# Substitutions in an antibody Fv modelled against ZapA

The target was the bacterial cell division protein ZapA: MEVKLRIRDQEYLVKSDGSEEEILRIAQYVNSKIEEASVEGLSEKKTAVLAALHIASDYFQALKERDEAFARKRKKAEALIEHIDSIMAQQLQANPVRRIETSDSVE

The starting design was an antibody Fv: VH: EVQLVESGGGLVQPGGSLRLSCAASGFNFFFSTIHWVRQAPGKGLEWVAKISAFTGKTYYADSVKGRFTISADTSKNTAYLQMNSLRAEDTAVYYCSRQLPPGPGNVLGYWGQGTLVTVSS VL: DIQMTQSPSSLSASVGDRVTITCRASQDISYYLAWYQQKPGKAPKLLIYSADLLHSGVPSRFSGSRSGTDFTLTISSLQPEDFATYYCQQTYSLSTVTFGQGTKVEIK

A model of the two together, with the target as the first chain:
Amino acid sequence: MEVKLRIRDQEYLVKSDGSEEEILRIAQYVNSKIEEASVEGLSEKKTAVLAALHIASDYFQALKERDEAFARKRKKAEALIEHIDSIMAQQLQANPVRRIETSDSVE
Amino acid sequence: EVQLVESGGGLVQPGGSLRLSCAASGFNFFFSTIHWVRQAPGKGLEWVAKISAFTGKTYYADSVKGRFTISADTSKNTAYLQMNSLRAEDTAVYYCSRQLPPGPGNVLGYWGQGTLVTVSS
Amino acid sequence: DIQMTQSPSSLSASVGDRVTITCRASQDISYYLAWYQQKPGKAPKLLIYSADLLHSGVPSRFSGSRSGTDFTLTISSLQPEDFATYYCQQTYSLSTVTFGQGTKVEIK
């Protein structure tokens, strides 16, 4: 489908497989970064470059936060597995036990 | 962990001045946008100001324009609100907030605990 | 300036009730609206942005919707921790931020 969006003072017609809402959210995000970069005495080209840098920084920060969230889940899962293995080892000294596989940790 | 800690609130007489601080940690402050939002006792939320730490661009609510100055020191990961010519109606809890990233502008994703400013004779 | 009118100003409800709060913008603001929850003595907490996107960690019983300039926050089954004041906020203007007056949700 085609979506009309506005970036600053220009309108664009964009073809997308996605929803109109998603495209408009992207446009708002871009516009907010351009607005924050629009300081006195800066050309439109330099303004766009600063906005792109900010957007790229947001992207890499989001990737970092995602990877850290996964690491916390793995650490919790490993601690849970270790606790379960300790309980099973205690039961092995008293009675035979079946090995139990654990699921991912909960935050 | 994102943390925002406001400080510098207190009692001040009308016409006086006060500077609030918002110490930030746990995120990239250089590429952040910081807002101040206030809440008078028993009242709703009122946006005050924002600053892009990256570009230094500032925005103010009409109610404070000319009296308040927002600033950021990226070497200290701290935003400031300098409040001059204070009035009784400026009495409020002042929150600092980090704009949500990535995402649309002006969405306030993270908030400090607030600091109370009382403007009274 | 864009004005945000919330209704009702307060409501009483029981645990398990479906609760609906409305926010009307004075002009078209597209999907650029956020919802916040605030408990007494605490800072606001972001619930929803872009009209219907849940912020990270927000329970799925919260949802948002839009019909023209009317925006709705719905709590499908009210929980004890949901008794709070709720604010809408337009995010359409790039230079200014405006909140609704708030809606207090109280225990019946």

Residues are numbered sequentially along each chain, not by an antibody scheme. Binder residues carry VH or VL, and all others belong to ZapA.

The site was mostly helical. In the starting model, VL lay along ZapA from E21 to E35. VH met the acidic pair E35 and E36, the following residues up to V39, Y29, and a helical face that included L50, L53 and H54.

All structures and effects on binding described here were judged from computed predictions, and none was measured. Each variant was compared with its parent, the best design up to that point.

## VH S52A

VH S52, in CDR-H2, only grazed E36. With alanine in its place, predicted binding was stronger, and this variant became the parent. VH A52 packed against E36, although VH F54 lost its contact with H54 and VH T55 its packing against E36. A methyl group may suit the aliphatic part of the glutamate better than a hydroxyl does.

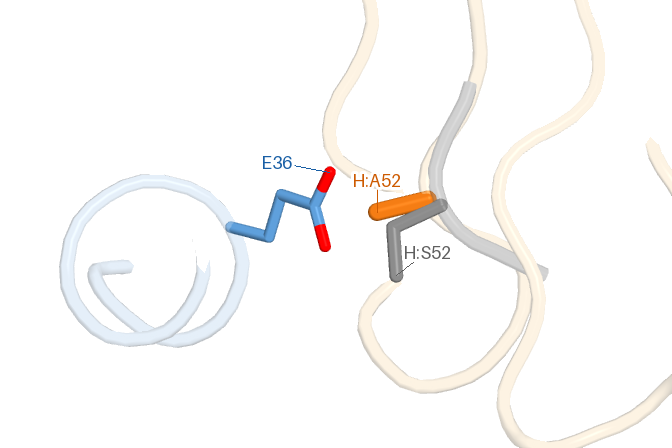
VH S52A beside E36, with the old side chain in gray, the new one in orange and ZapA residues in blue. Each close-up shows one of several predicted models, with close polar atoms joined by dashes; a bond that most other predictions lack is treated as absent in the text.

## VH G103H

Histidine replaced VH G103, a CDR-H3 residue in light contact with Y29, S32 and K33. The predicted effect was negative, and the parent was kept. The variant could not be placed reliably, so crowding of the ring against the helix is only a possible explanation.

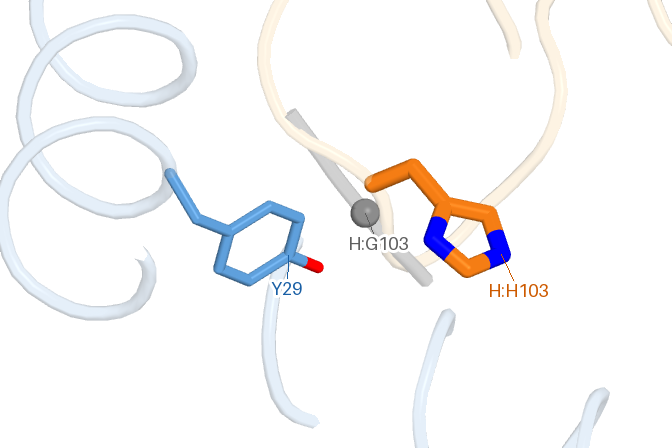
VH G103H shown with Y29 of ZapA.

## VL Y31F

In CDR-L1, VL Y31 lay against E21 and hydrogen-bonded to it. Removing its hydroxyl left predicted binding essentially unchanged, and tyrosine stayed. The phenylalanine rested on L24 and R25 instead, while VL Y32 lost its hydrogen bond to the L24 backbone. New packing may have offset the lost polar contacts.

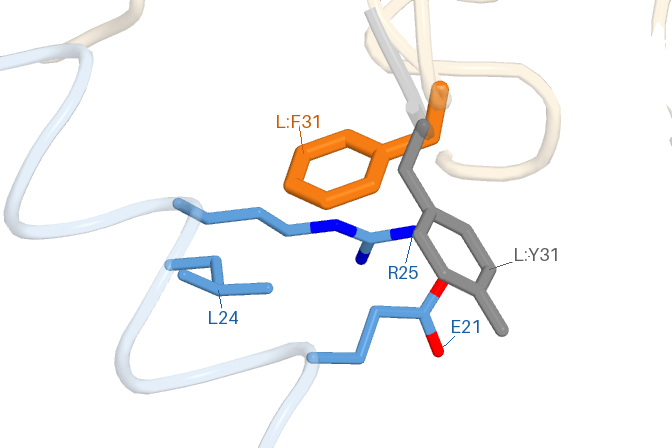
VL Y31F with ZapA residues E21, L24 and R25.

## VH G103T

Threonine put a branched side chain where VH G103 had brushed Y29, S32 and K33. This was computed to be unfavorable and was discarded. The threonine only skimmed Y29, and the hydrogen bonds from VH Q99 to E36 and VL Y32 to L24 disappeared. Even modest bulk here may disturb how the loop sits.

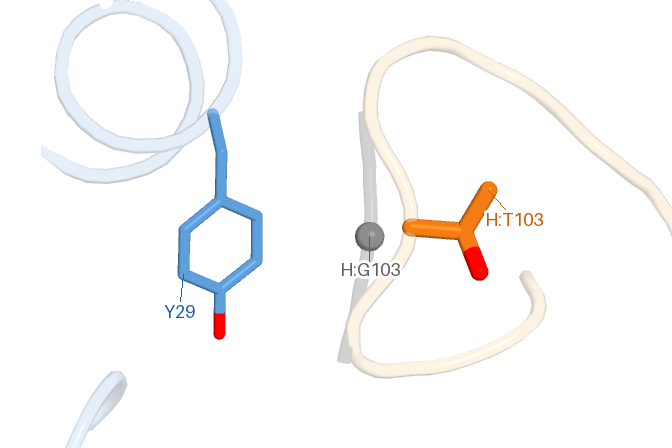
VH G103T beside Y29 of ZapA.

## VL Y31K

Lysine replaced VL Y31, the hydrogen-bonding partner of E21. The predicted effect was neutral, so the parent stood. A salt bridge to E21 took over from the tyrosine's contacts, apparently an even trade. Together with the phenylalanine variant, this suggested a tolerant position.

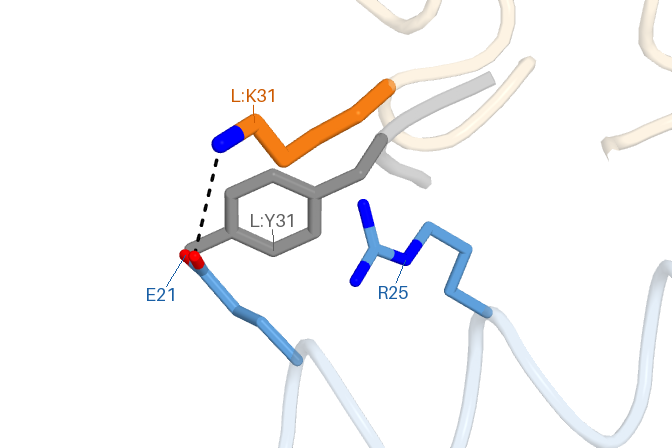
VL Y31K shown with E21 and R25 of ZapA.

## VH P104L

VH P104, in CDR-H3, made glancing contact with Q28, Y29 and S32. Predicted binding was much weaker with leucine, and proline was retained. No dependable arrangement emerged from which to read contacts. Proline restricts the backbone, so the substitution may have loosened the loop as well as adding bulk near the helix.

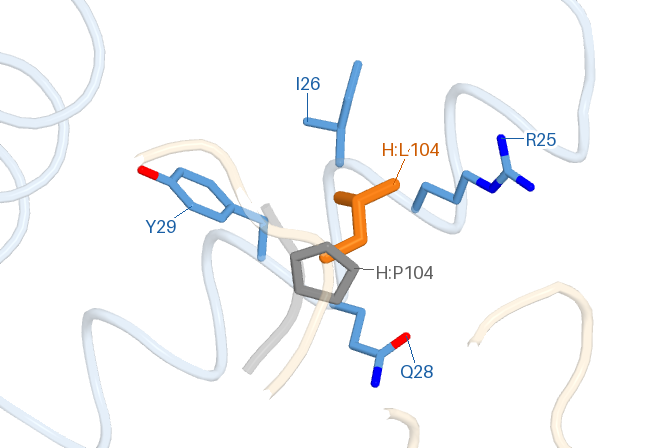
VH P104L with ZapA residues R25, I26, Q28 and Y29.

## VL L94Y

VL L94, in CDR-L3, rested against N31, S32 and E35. Tyrosine made no clear difference to predicted binding and was not adopted. Its ring covered the same residues, although the backbone hydrogen bond from VL T91 to Q28 was lost. The position appeared to accept a larger side chain without profiting from it.

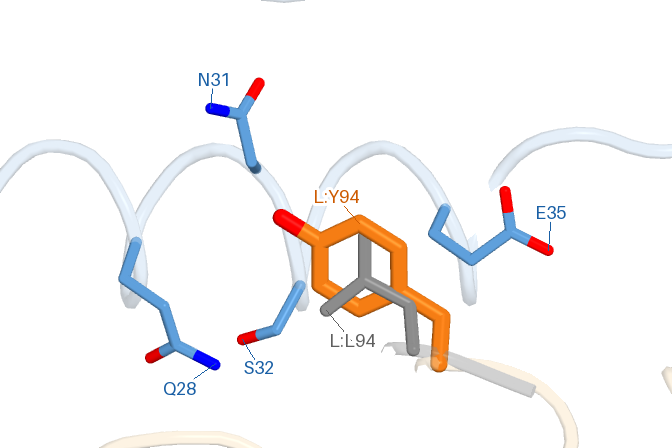
VL L94Y alongside Q28, N31, S32 and E35 of ZapA.

## VH R98K

Lysine preserved the charge of VH R98, which sat at the base of CDR-H3 with no persistent contact to ZapA. Predicted binding was about the same, and arginine remained. The lysine did not engage the target either, and a new hydrogen bond from VH Y110 to E65 brought no evident benefit.

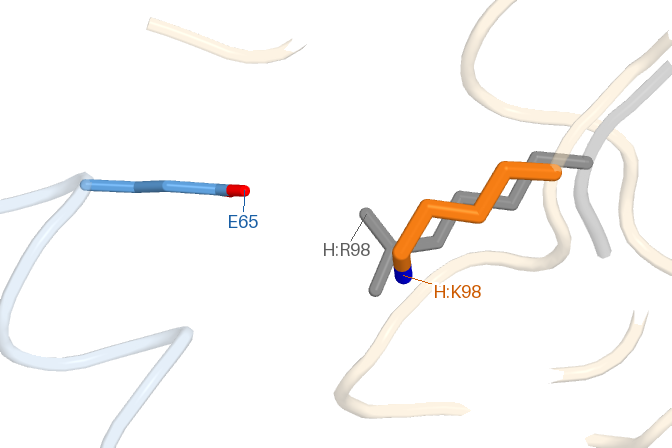
VH R98K shown with E65 of ZapA.

## VH R98L

Leucine removed the charge of the same unengaged arginine. The substitution was computed to be neutral and was not carried forward. Leucine also formed no lasting contact, which suggested that charge at this position mattered little in this parent.

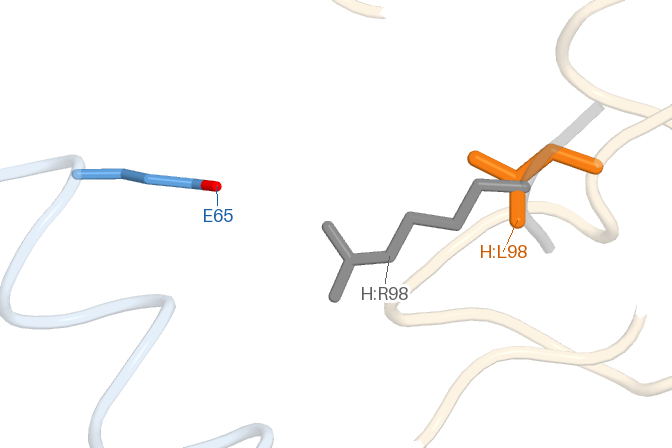
VH R98L, with ZapA residue E65 drawn.

## VH A52Y

Tyrosine replaced VH A52, whose methyl group lay against E36. The predicted effect was strongly negative, and alanine stayed. The modelled complex was too uncertain to assign contacts. Since alanine had outperformed both serine and tyrosine, the space beside E36 probably suited a small, nonpolar group.

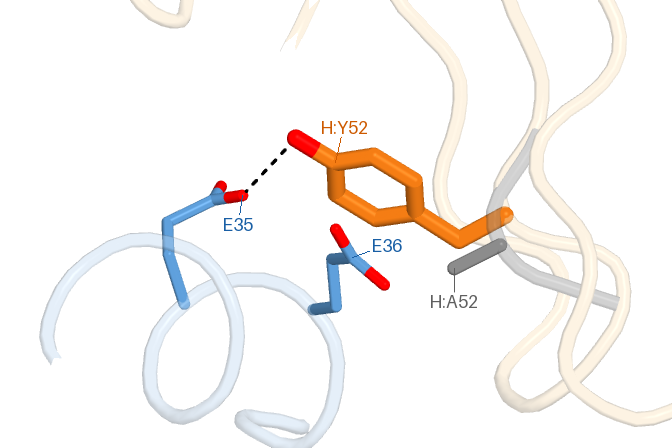
VH A52Y beside E35 and E36 of ZapA.

## VH G103I

VH G103, in marginal contact with Y29, S32 and K33, was changed to isoleucine. Predicted binding was reduced, leaving the parent in place, and the variant had no well-defined placement. Aromatic, small polar and aliphatic replacements had now all fared worse, pointing to a need for glycine's small size or backbone freedom.

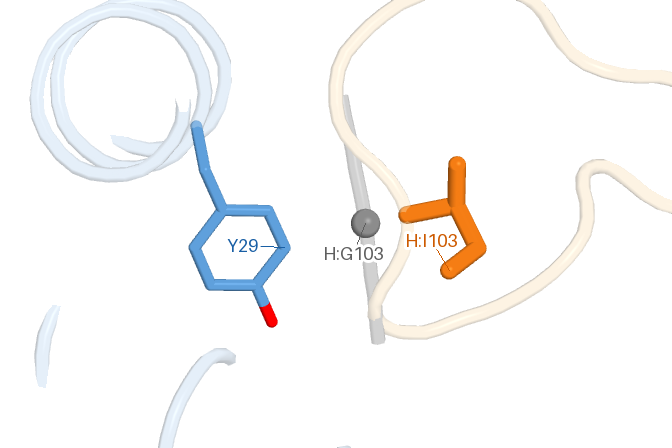
VH G103I shown with Y29 of ZapA.

## VH F54Y

VH F54, in CDR-H2, leaned on L50 in the parent. Adding a hydroxyl left predicted binding effectively unchanged, so phenylalanine was kept. The tyrosine held the L50 contact and also reached A37. Its hydroxyl found no hydrogen-bonding partner on ZapA, which may explain why the two rings were interchangeable.

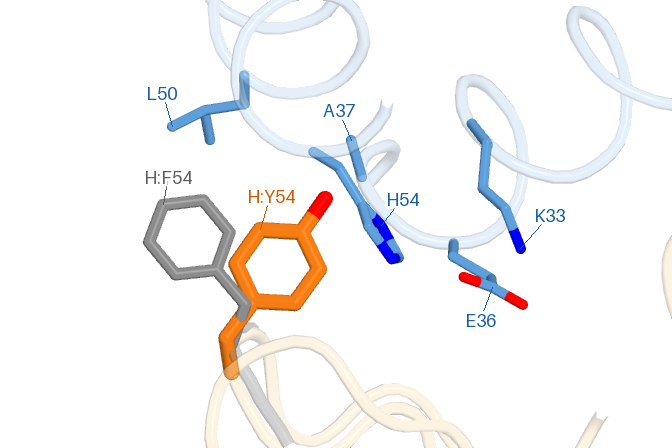
VH F54Y with ZapA residues K33, E36, A37, L50 and H54.

## VL Y32F

VL Y32, in CDR-L1, packed against Q28 and hydrogen-bonded to the L24 backbone. Phenylalanine was computed to be favorable and joined VH S52A in the parent. The ring now lay against L24, R25 and Q28, while VL Y31 lost its hydrogen bond to E21. Without the hydroxyl, the ring may have settled more closely on the helix. VH F54 also gained packing against E36, A37 and H54, but the same contacts had appeared with VL Y31F, VL Y31K and VH G103T, so they were unlikely to explain the gain.

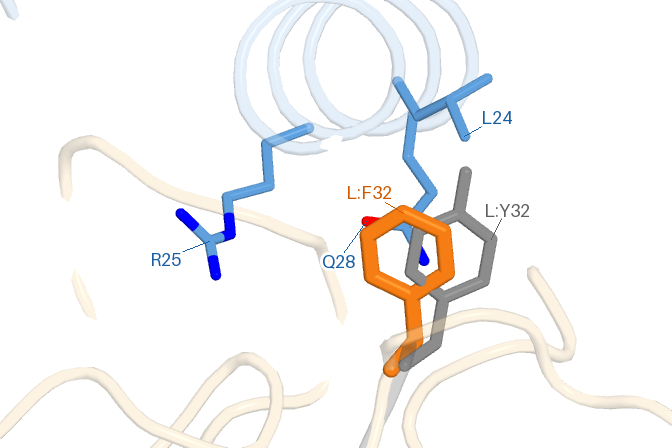
VL Y32F beside L24, R25 and Q28 of ZapA.

## VH T33F

VH T33, in CDR-H1, both packed against E36 and hydrogen-bonded to it. Phenylalanine sharply reduced predicted binding and was rejected. No trustworthy model of the contacts was obtained. The ring could not have supplied the hydrogen bond and was probably too large, but this variant did not separate the two effects.

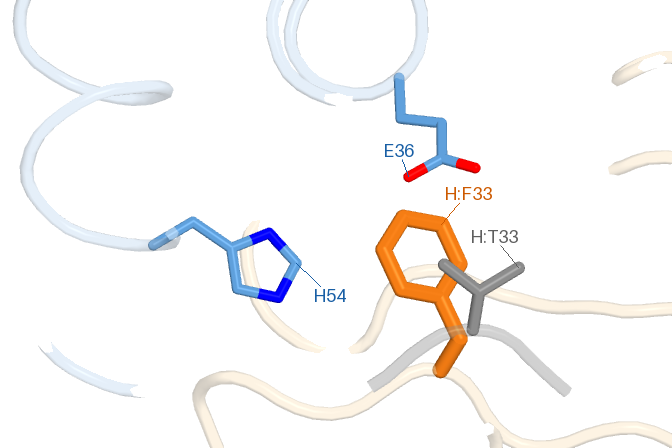
VH T33F shown with E36 and H54 of ZapA.

## VL L94V

Valine shortened VL L94, which had spanned N31, S32 and E35. Predicted binding was weaker, and leucine remained. The valine touched S32 and E35 but no longer N31, and gains elsewhere, including a salt bridge from VH K50 to E36, did not compensate. Leucine and tyrosine had both reached N31, so side-chain length probably mattered.

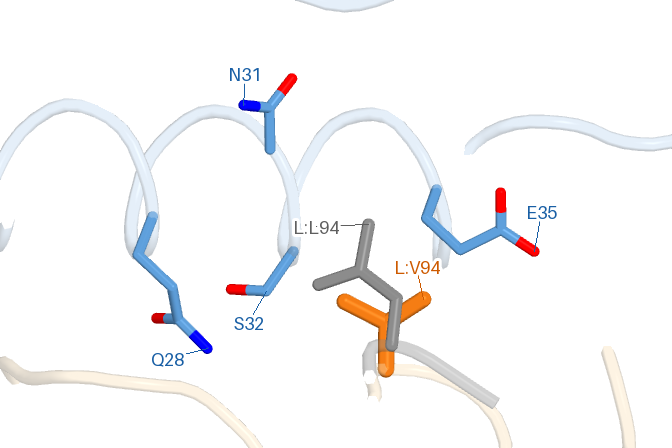
VL L94V with ZapA residues Q28, N31, S32 and E35.

## VH Q99D

Aspartate replaced VH Q99, a CDR-H3 residue hydrogen-bonded to E36. Predicted binding was improved, and the variant became the parent. VH D99 formed a salt bridge with K33, though it also sat near the like charge of E36. Elsewhere, VH K50 paired with E36, and the VH G26 backbone hydrogen-bonded to Q61 and K64. The K33 pairing plausibly outweighed the repulsion, which VH K50 may have softened.

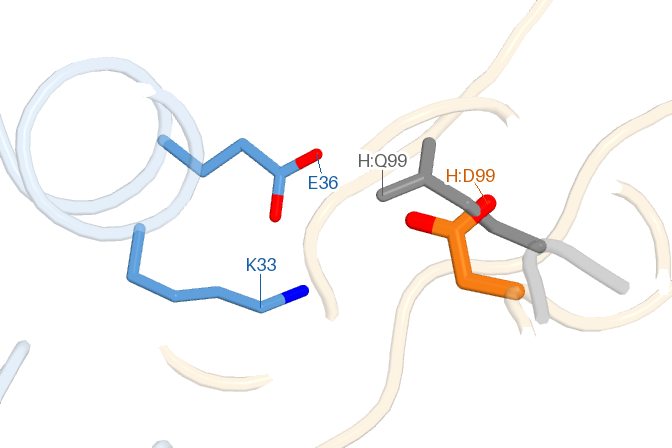
VH Q99D beside K33 and E36 of ZapA.

## VH S52A + VL Y32F + VH Q99D

The best design overall combined these three substitutions: VH: EVQLVESGGGLVQPGGSLRLSCAASGFNFFFSTIHWVRQAPGKGLEWVAKIAAFTGKTYYADSVKGRFTISADTSKNTAYLQMNSLRAEDTAVYYCSRDLPPGPGNVLGYWGQGTLVTVSS VL: DIQMTQSPSSLSASVGDRVTITCRASQDISYFLAWYQQKPGKAPKLLIYSADLLHSGVPSRFSGSRSGTDFTLTISSLQPEDFATYYCQQTYSLSTVTFGQGTKVEIK

Its predicted binding was much stronger than that of the starting Fv, although the interface was modelled with only moderate confidence.

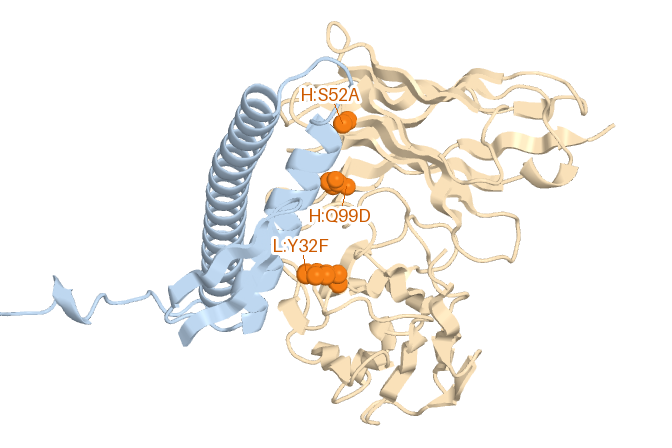
The whole final complex, with ZapA in pale blue, the Fv in pale orange and the side chains that differ from the start as orange spheres.

The predictions favored a binder that surrounded E36 closely, with a small hydrogen-bond donor at VH T33, a small nonpolar group at VH A52, and an acid at VH D99 to pair with the neighboring K33. VH K57 and VH Y59 made polar contacts with E35, and VH F31 covered L53, H54 and S57, although these positions were never varied. Either phenylalanine or tyrosine served at VH position 54.

Along the helix from L24 to E35, the predictions favored phenylalanine over tyrosine at VL position 32, and a side chain long enough to reach N31 at VL position 94. VL Y31 and VH R98 tolerated the replacements tried, though the arginine paired with D58 in the final model. The predictions argued against large rings at VH positions 33 and 52, against shortening VL L94, and against replacing VH G103 or VH P104, which probably let CDR-H3 lie close to the helix.